Single and paired substitutions in a nanobody directed at a TonB C-terminal domain

A histidine sat at the centre of the site, just where a helix of the target gave way to a loop. The helix before it presented a phenylalanine, an isoleucine and a cysteine, and a second histidine and a proline lay alongside. The target was a TonB C-terminal domain-containing protein from Bacteroidota, possibly represented by only one of its domains, and the binder was a nanobody (VHH). All structures and binding effects described here were predicted by a model, and none was measured experimentally.

Target sequence: MNPDLPVVMVVARDGSRSMFAAAEHSYLREEISKGIPFPDFARICHLEGVVNVRISTDCDGQVTVSDSTGSHPGLLGYVTDCLNSMVLRAEDSKSRDYKLMLKFTMY

Starting nanobody: DVQLQESGGGLVQAGGSLRLSCAASGSISDFLVMGWWRQAPGKEREFVARIYRGGDTYLADSVKGRFTISIDSAENTLALQMNRLKPEDTAVYYCFAYRSGVYWGQGTQVTVSS

Computed backbone of the complex, before any changes:
Amino acid sequence: MNPDLPVVMVVARDGSRSMFAAAEHSYLREEISKGIPFPDFARICHLEGVVNVRISTDCDGQVTVSDSTGSHPGLLGYVTDCLNSMVLRAEDSKSRDYKLMLKFTMY
Amino acid sequence: DVQLQESGGGLVQAGGSLRLSCAASGSISDFLVMGWWRQAPGKEREFVARIYRGGDTYLADSVKGRFTISIDSAENTLALQMNRLKPEDTAVYYCFAYRSGVYWGQGTQVTVSS
Repeated sequence: MNPDLPVVMVVARDGSRSMFAAAEHSYLREEISKGIPFPDFARICHLEGVVNVRISTDCDGQVTVSDSTGSHPGLLGYVTDCLNSMVLRAEDSKSRDYKLMLKFTMY
Repeated sequence: DVQLQESGGGLVQAGGSLRLSCAASGSISDFLVMGWWRQAPGKEREFVARIYRGGDTYLADSVKGRFTISIDSAENTLALQMNRLKPEDTAVYYCFAYRSGVYWGQGTQVTVSS
């Protein structure tokens, strides 16, 4: 493990009755982590922070950000752009909601 | 295009102080983050300090307690106050700013003699 490598931690919290088994949380975390790498501008600027988002997936898996807050506008914009371009697996053709916390930490 | 210009570098004896300034084309309040990196001859760049538009600051451990980063609203500049300078602080100091991309200044030489 490289202790100097920046990390993004994704925390999905059950804020909806439509939340699911732990396996679905694992898939969501994996796809979010792939789609939101730690950005170079944040590494250069030593920009750390937290972005809290509410996302929805439609029956085709298209992701839309419906609510977002963050400590730093640069990270907020970056996360929002990444999420709005994602398509996730539509497991049962239902729309779903998730509350995510993305923590950007430099070590 | 954003242009950044550093000033205030020079030669100083160990234990002395210098104040660097960084002026941007246009309003400094448009940037989300500003800060400083430095590079000594033959070494990799080293992060020094940054300040968010809201005033929150972070400084590298090697300069914490000796350097202060601030926005000078009256002069519309980013400043780096460097106190208790050591020979190992000798480097070219580069201003950076972030808005939708990262912008760099040309650098200003700081030389600390023992």

Residues were numbered sequentially along each chain, without an antibody numbering scheme. In the starting model, the nanobody's F47, R50 and Y58 surrounded the central histidine, target H46. Its CDR3 residues F96, Y98 and V102, with framework W37 and W104, covered target F41, I44 and C45. Nanobody V33 lay against target C45 and L47, while L32 and Y52 reached target P73 and H72, respectively. Each step was compared with the baseline, the best design up to that point, and every substitution was in the nanobody.

1. S29->D + Y98->F was predicted to be beneficial. Position 29, in CDR1, had no stable contact with the target as either serine or aspartate. In CDR3, F98 lay against target F41 and C45 just as the tyrosine had. Removing a hydroxyl may have suited these nonpolar neighbours, but the contacts were unchanged and the gain could not be assigned to either substitution. Both were carried forward as the new baseline.

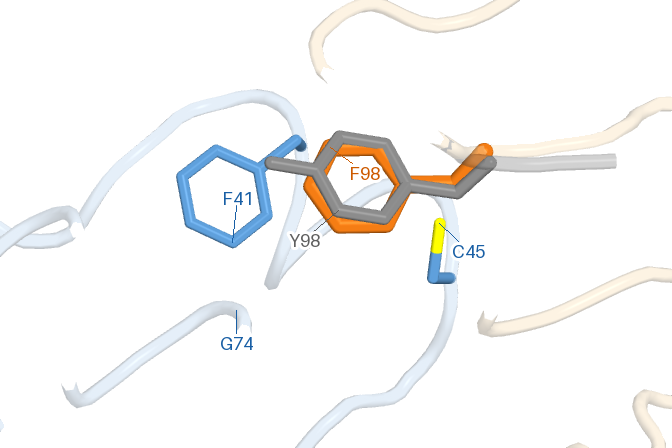
Y98->F beside target F41, C45 and G74, with the old side chain in gray, the new one in orange and target residues in blue. In every panel, a dashed line is a polar contact in that particular model; the text follows the consensus of the predictions, so the two can differ.

2. With F96->L + V102->I, both in CDR3, the modelled interaction became much weaker. F96 had rested on target C45, whereas leucine only grazed I44 and C45. I102 kept the valine's contacts with target F41 and I44. The visible loss was therefore at position 96, although this pair alone could not exclude a cost from the larger side chain at 102. The baseline was retained.

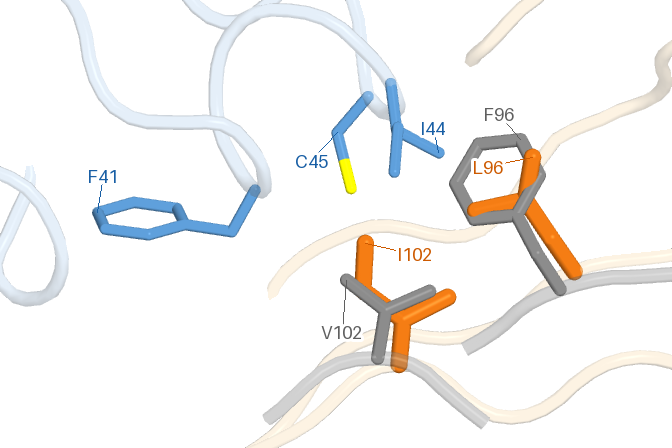
F96->L + V102->I with target F41, I44 and C45.

3. Y52->V + F98->N ranked worse and was discarded. In the baseline, Y52 of CDR2 lay against target H72, but the shorter valine made only glancing contact with H72 and L47. N98 retained target C45 and lost F41, leaving a polar amide where two aromatic rings had met. Either loss could have contributed.

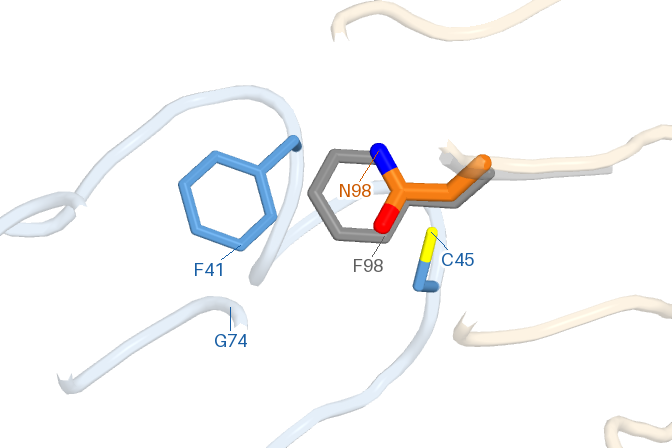
F98->N with target F41, C45 and G74.

4. Y52->E was predicted to be neutral. Glutamate scarcely reached target L47 and H72, so the tyrosine's packing was largely gone. Meanwhile, nanobody R50 gained contact with target C45 and a hydrogen bond to its backbone. This may have offset the loss, or the ring at position 52 may have contributed little to begin with. With no improvement, the baseline kept Y52.

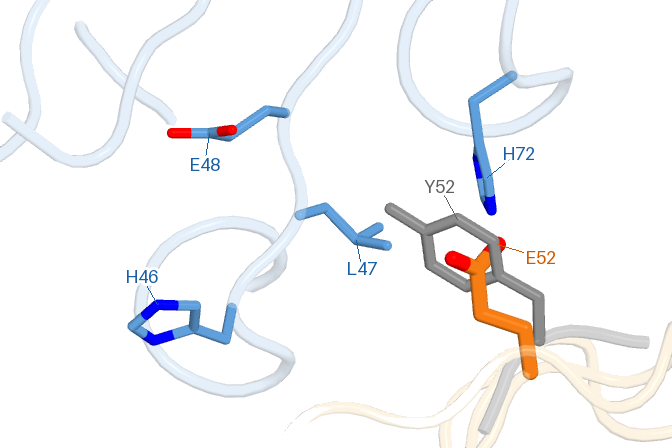
Y52->E with target H46, L47, E48 and H72.

5. The Y52->W variant was far less likely to bind, by the model. Tryptophan lay against both target L47 and H72 and formed a hydrogen bond to H72, while nanobody L32 lost its own contact with that histidine. These contacts did not readily explain so large a penalty. The broad, rigid indole may have crowded this part of the site, and it was not adopted.

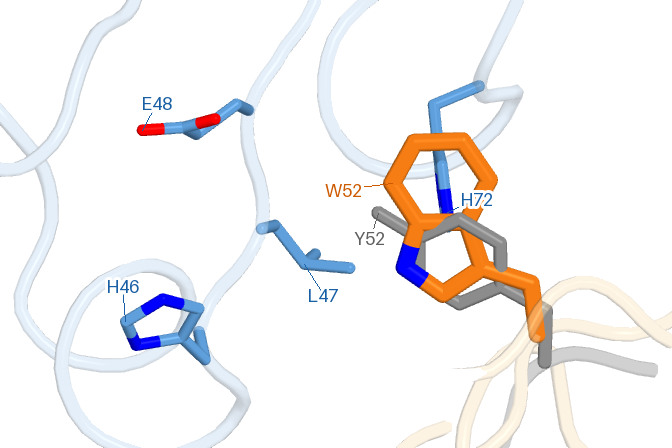
Y52->W with target H46, L47, E48 and H72.

6. L32->G + Y52->R was predicted to be deleterious. L32, in CDR1, had covered target H72 and P73, and glycine kept no lasting contact there. R52 leaned on target L47 in place of H72, and nanobody R50 gained a hydrogen bond to the backbone of target C45. Both substituted positions had thus let go of the H72 and P73 edge of the site, a plausible cause of the decline. Neither substitution was kept.

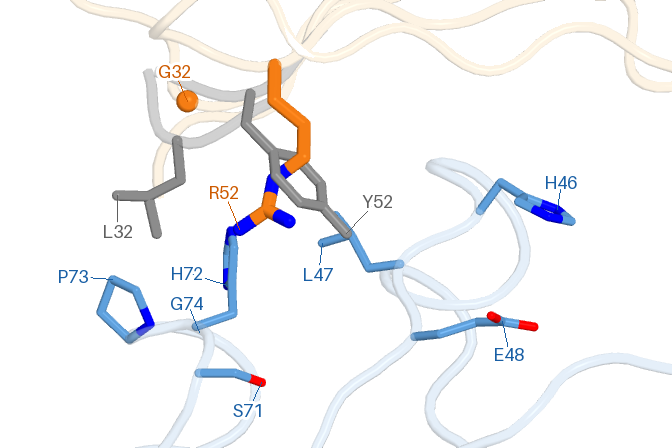
L32->G + Y52->R with target H46, L47, E48, S71, H72, P73 and G74.

7. For Y58->G + F98->Y, the prediction was strongly damaging. Y58, in CDR2, had rested against target H46, and glycine left no side chain to do so. Y98 restored the starting residue and touched target F41 and C45 as before. The missing ring at position 58 was the more evident loss, though the returning hydroxyl at 98 may have added to it. The baseline stood.

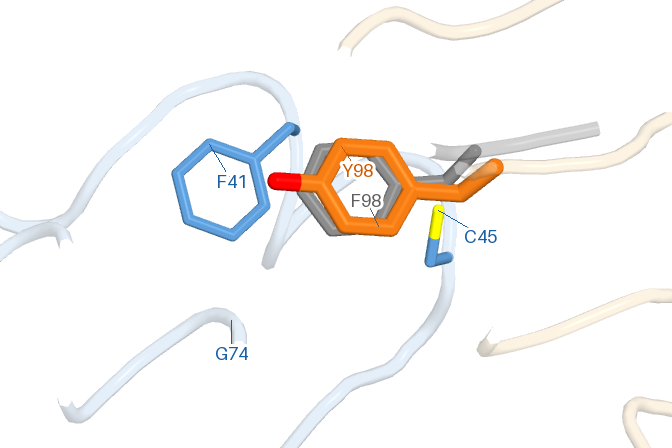
F98->Y with target F41, C45 and G74.

8. The single substitution Y58->Q weakened the modelled interaction and was set aside. Glutamine still lay against target H46, so reaching the histidine was apparently not sufficient. A broad aromatic ring probably offered the imidazole a better surface than a flexible chain ending in an amide.

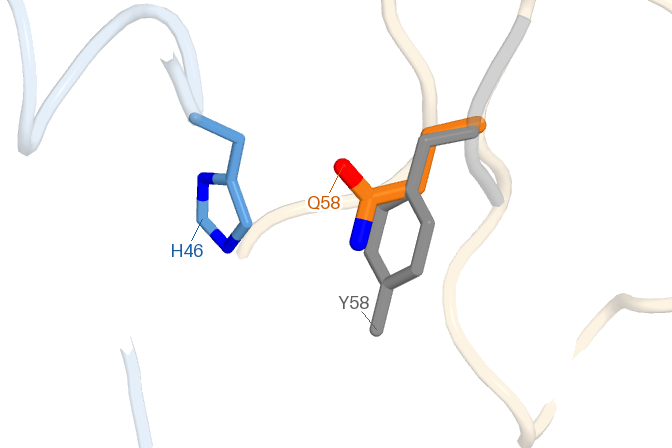
Y58->Q with target H46.

9. R50->S ranked far worse. The arginine, in CDR2, had donated a hydrogen bond to the backbone of target H46, whereas serine merely brushed C45. The whole nanobody shifted: its L32 left target H72 and P73 for F41, G77 and Y78, and its V33 lost target C45. This suggested that the long arginine side chain helped to fix the binder's orientation, and R50 was retained.

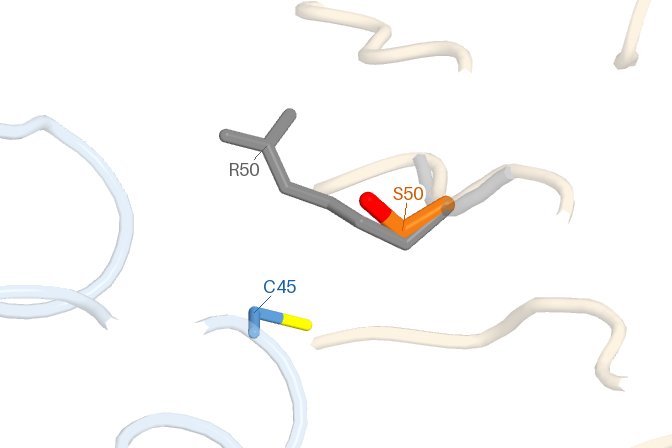
R50->S near target C45, with the old binder superimposed on the new pose.

10. On its own, Y52->R was predicted to be tolerated, with essentially no change in rank. Arginine exchanged the tyrosine's contact with target H72 for one with L47, and nanobody R50 gained packing and a backbone hydrogen bond at target C45. Since glutamate had also been neutral, charge seemed to matter little at position 52. The result also pointed to L32->G as the likely source of the penalty in step 6. The baseline was unchanged.

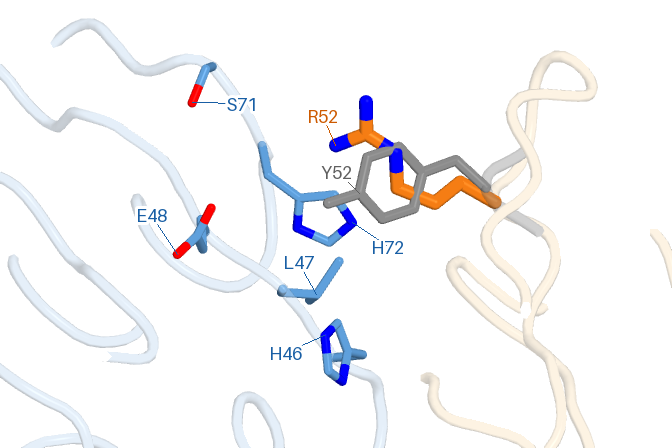
Y52->R with target H46, L47, E48, S71 and H72.

11. D56->S + Y58->H made the nanobody less likely to bind, by the model. Position 56, in CDR2, had no persistent target contact before or after. H58 lay against target H46 and added a hydrogen bond to it. The smaller, more polar ring may have been a poorer partner than tyrosine despite that bond, but an indirect effect of D56->S could not be excluded. The pair was dropped.

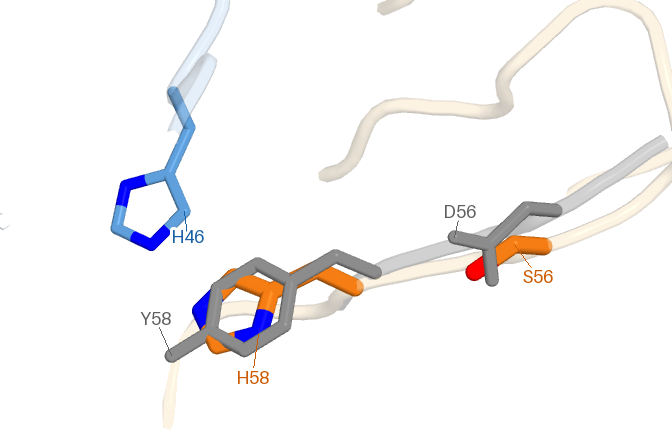
D56->S + Y58->H with target H46.

12. Y58->T was predicted to be deleterious. The short, branched threonine did not maintain the tyrosine's contact with target H46. Together with the glycine, glutamine and histidine variants, this was consistent with a preference for a large aromatic side chain beside that histidine. Y58 stayed in the baseline.

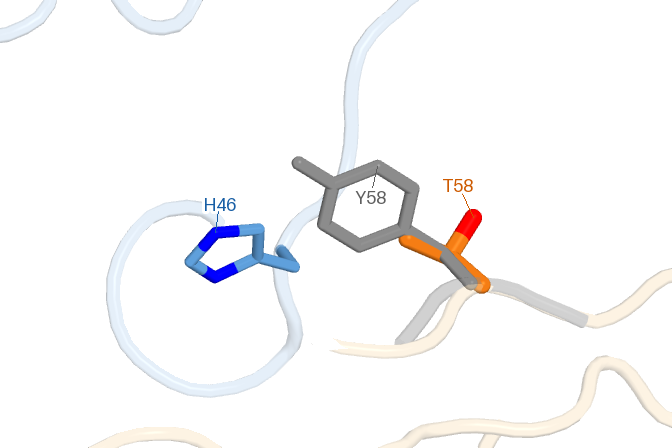
Y58->T with target H46.

13. After R50->G, the design ranked much worse and was rejected. Glycine had no side chain to supply the hydrogen bond to the backbone of target H46, and the model could not place the nanobody with confidence. No new contacts could be interpreted, but the result agreed with an anchoring role for the arginine.

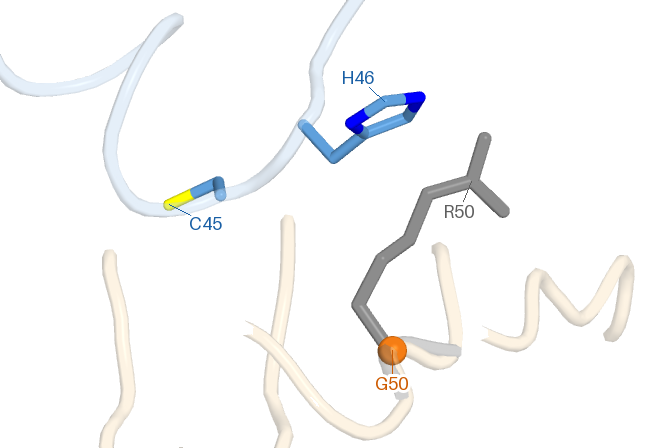
R50->G near target C45 and H46, with the variant superimposed on the earlier design's pose.

14. F96->Y was predicted to be severely damaging. The phenylalanine had packed against target C45, and adding a single hydroxyl left the complex without a reliable pose. One possible reason was that the ring occupied a snug, nonpolar space with no room or hydrogen-bonding partner for the extra group. F96 was kept.

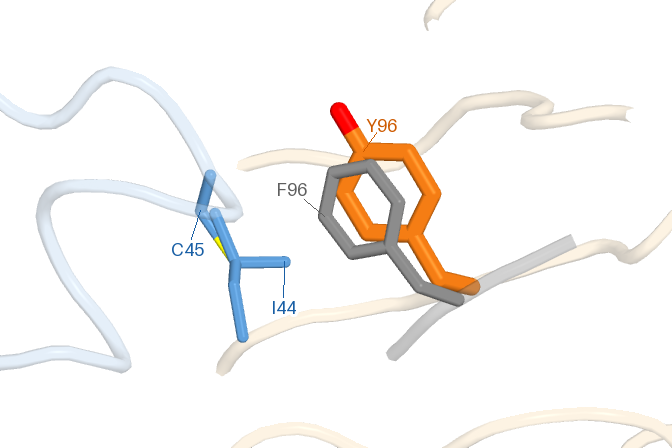
F96->Y with target I44 and C45.

15. The modelled interaction was much weaker with R50->Q, which was not carried forward. Glutamine could in principle donate a hydrogen bond, as arginine had to the backbone of target H46, but no dependable binding geometry emerged. It was shorter and uncharged, so the position may have required the reach or the charge of the guanidinium group.

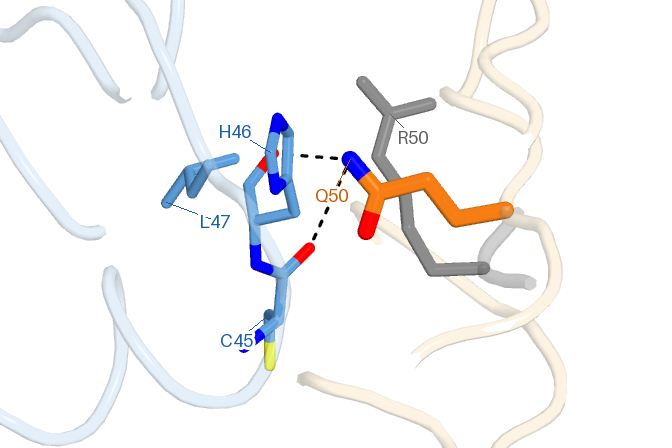
R50->Q with target C45, H46 and L47.

16. R50->Y left the nanobody far less likely to bind, by the model. The placement of the binder was again uncertain, and nothing could be identified that replaced the bond to the backbone of target H46. Small, polar and aromatic replacements had all fared poorly, which suggested a need for arginine's particular chemistry rather than bulk alone. The baseline kept R50.

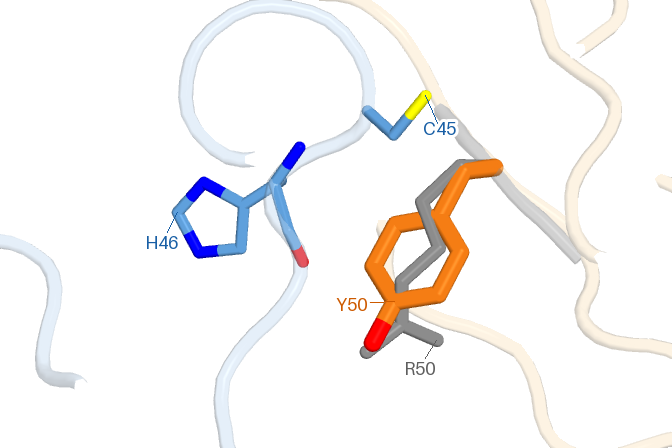
R50->Y near target C45 and H46, with the variant superimposed on the earlier design's pose.

17. F96->L alone ranked worse and was not retained. Leucine made only marginal contact with target I44 and C45, where phenylalanine had sat firmly on C45, and nanobody L32 lost target P73. Hydrophobicity without the flat ring appeared insufficient. The penalty was smaller than in step 2, implying that V102->I had added to the damage there, at least in combination with L96.

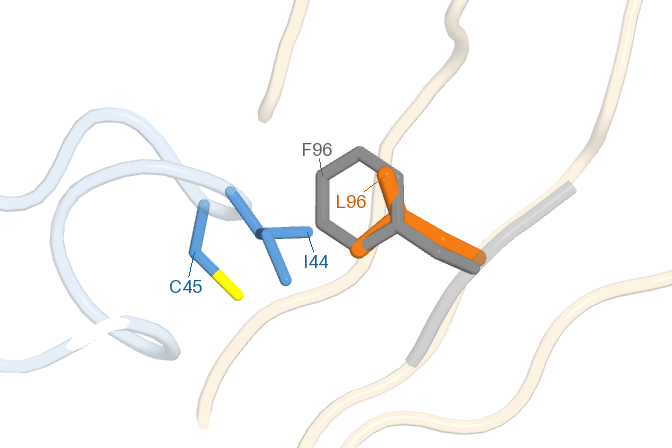
F96->L with target I44 and C45.

18. L32->E was predicted to be advantageous. Leucine had lain against target H72 and P73; glutamate gave up H72, kept P73 and formed a hydrogen bond to the backbone of G74. Nanobody V102 also moved its contact from target I44 to C45. Glutamate's methylene groups could plausibly rest on the proline while its carboxylate accepted a bond from the backbone amide at the start of the helix, neither of which glycine could offer. This variant became the baseline.

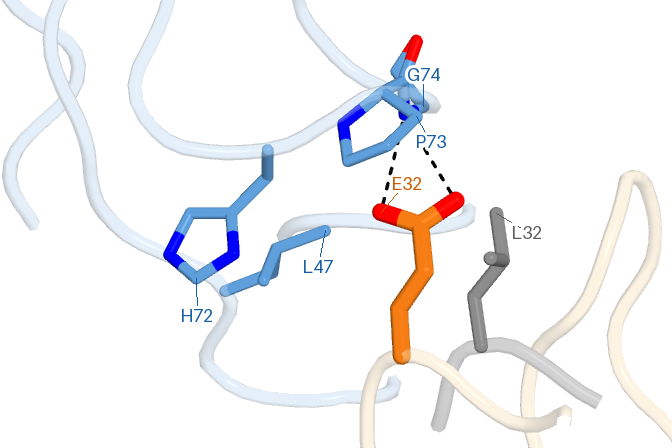
L32->E with target L47, H72, P73 and G74.

The best design overall was that of step 18, carrying S29->D + L32->E + Y98->F. It ranked far better than the starting nanobody, although its predicted interface was of only moderate confidence.

Final nanobody: DVQLQESGGGLVQAGGSLRLSCAASGSIDDFEVMGWWRQAPGKEREFVARIYRGGDTYLADSVKGRFTISIDSAENTLALQMNRLKPEDTAVYYCFAFRSGVYWGQGTQVTVSS

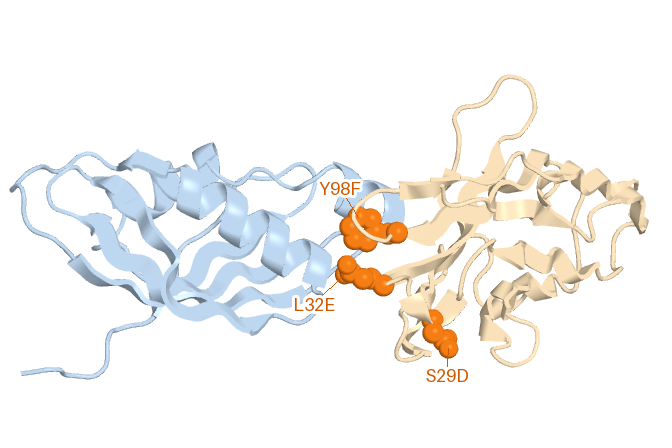
The whole final complex, with the target in pale blue, the binder in pale orange and the side chains that differ from the start as orange spheres.

Taken together, the predictions favoured a binder that held target H46 through both its backbone and its side chain: arginine at nanobody position 50 for the backbone hydrogen bond, and tyrosine at 58, alongside F47, for packing. Over the helical patch of target F41, I44 and C45, they favoured phenylalanine at 96 and the compact valine at 102. They also supported phenylalanine at 98, which reached target L47 and G74 as well in the final model, although its benefit was never separated from that of D29. Nanobody V33, W37 and W104 completed this surface, with W37 bonding to the backbone of target I44, but they were not varied. At target P73 and G74, the preferred residue was glutamate at position 32, able to combine packing with a backbone hydrogen bond.

Position 52 was more permissive. Its tyrosine lay against target L47 and H72 and bonded to the E48 backbone in the final model, yet glutamate and arginine had each been tolerated there. The predictions argued against replacing R50, shrinking Y58, substituting leucine or tyrosine for F96, placing glycine at 32 or introducing tryptophan at 52. An added hydrogen bond did not by itself make a design rank better, and the model favoured side chains that also fitted the surface around them.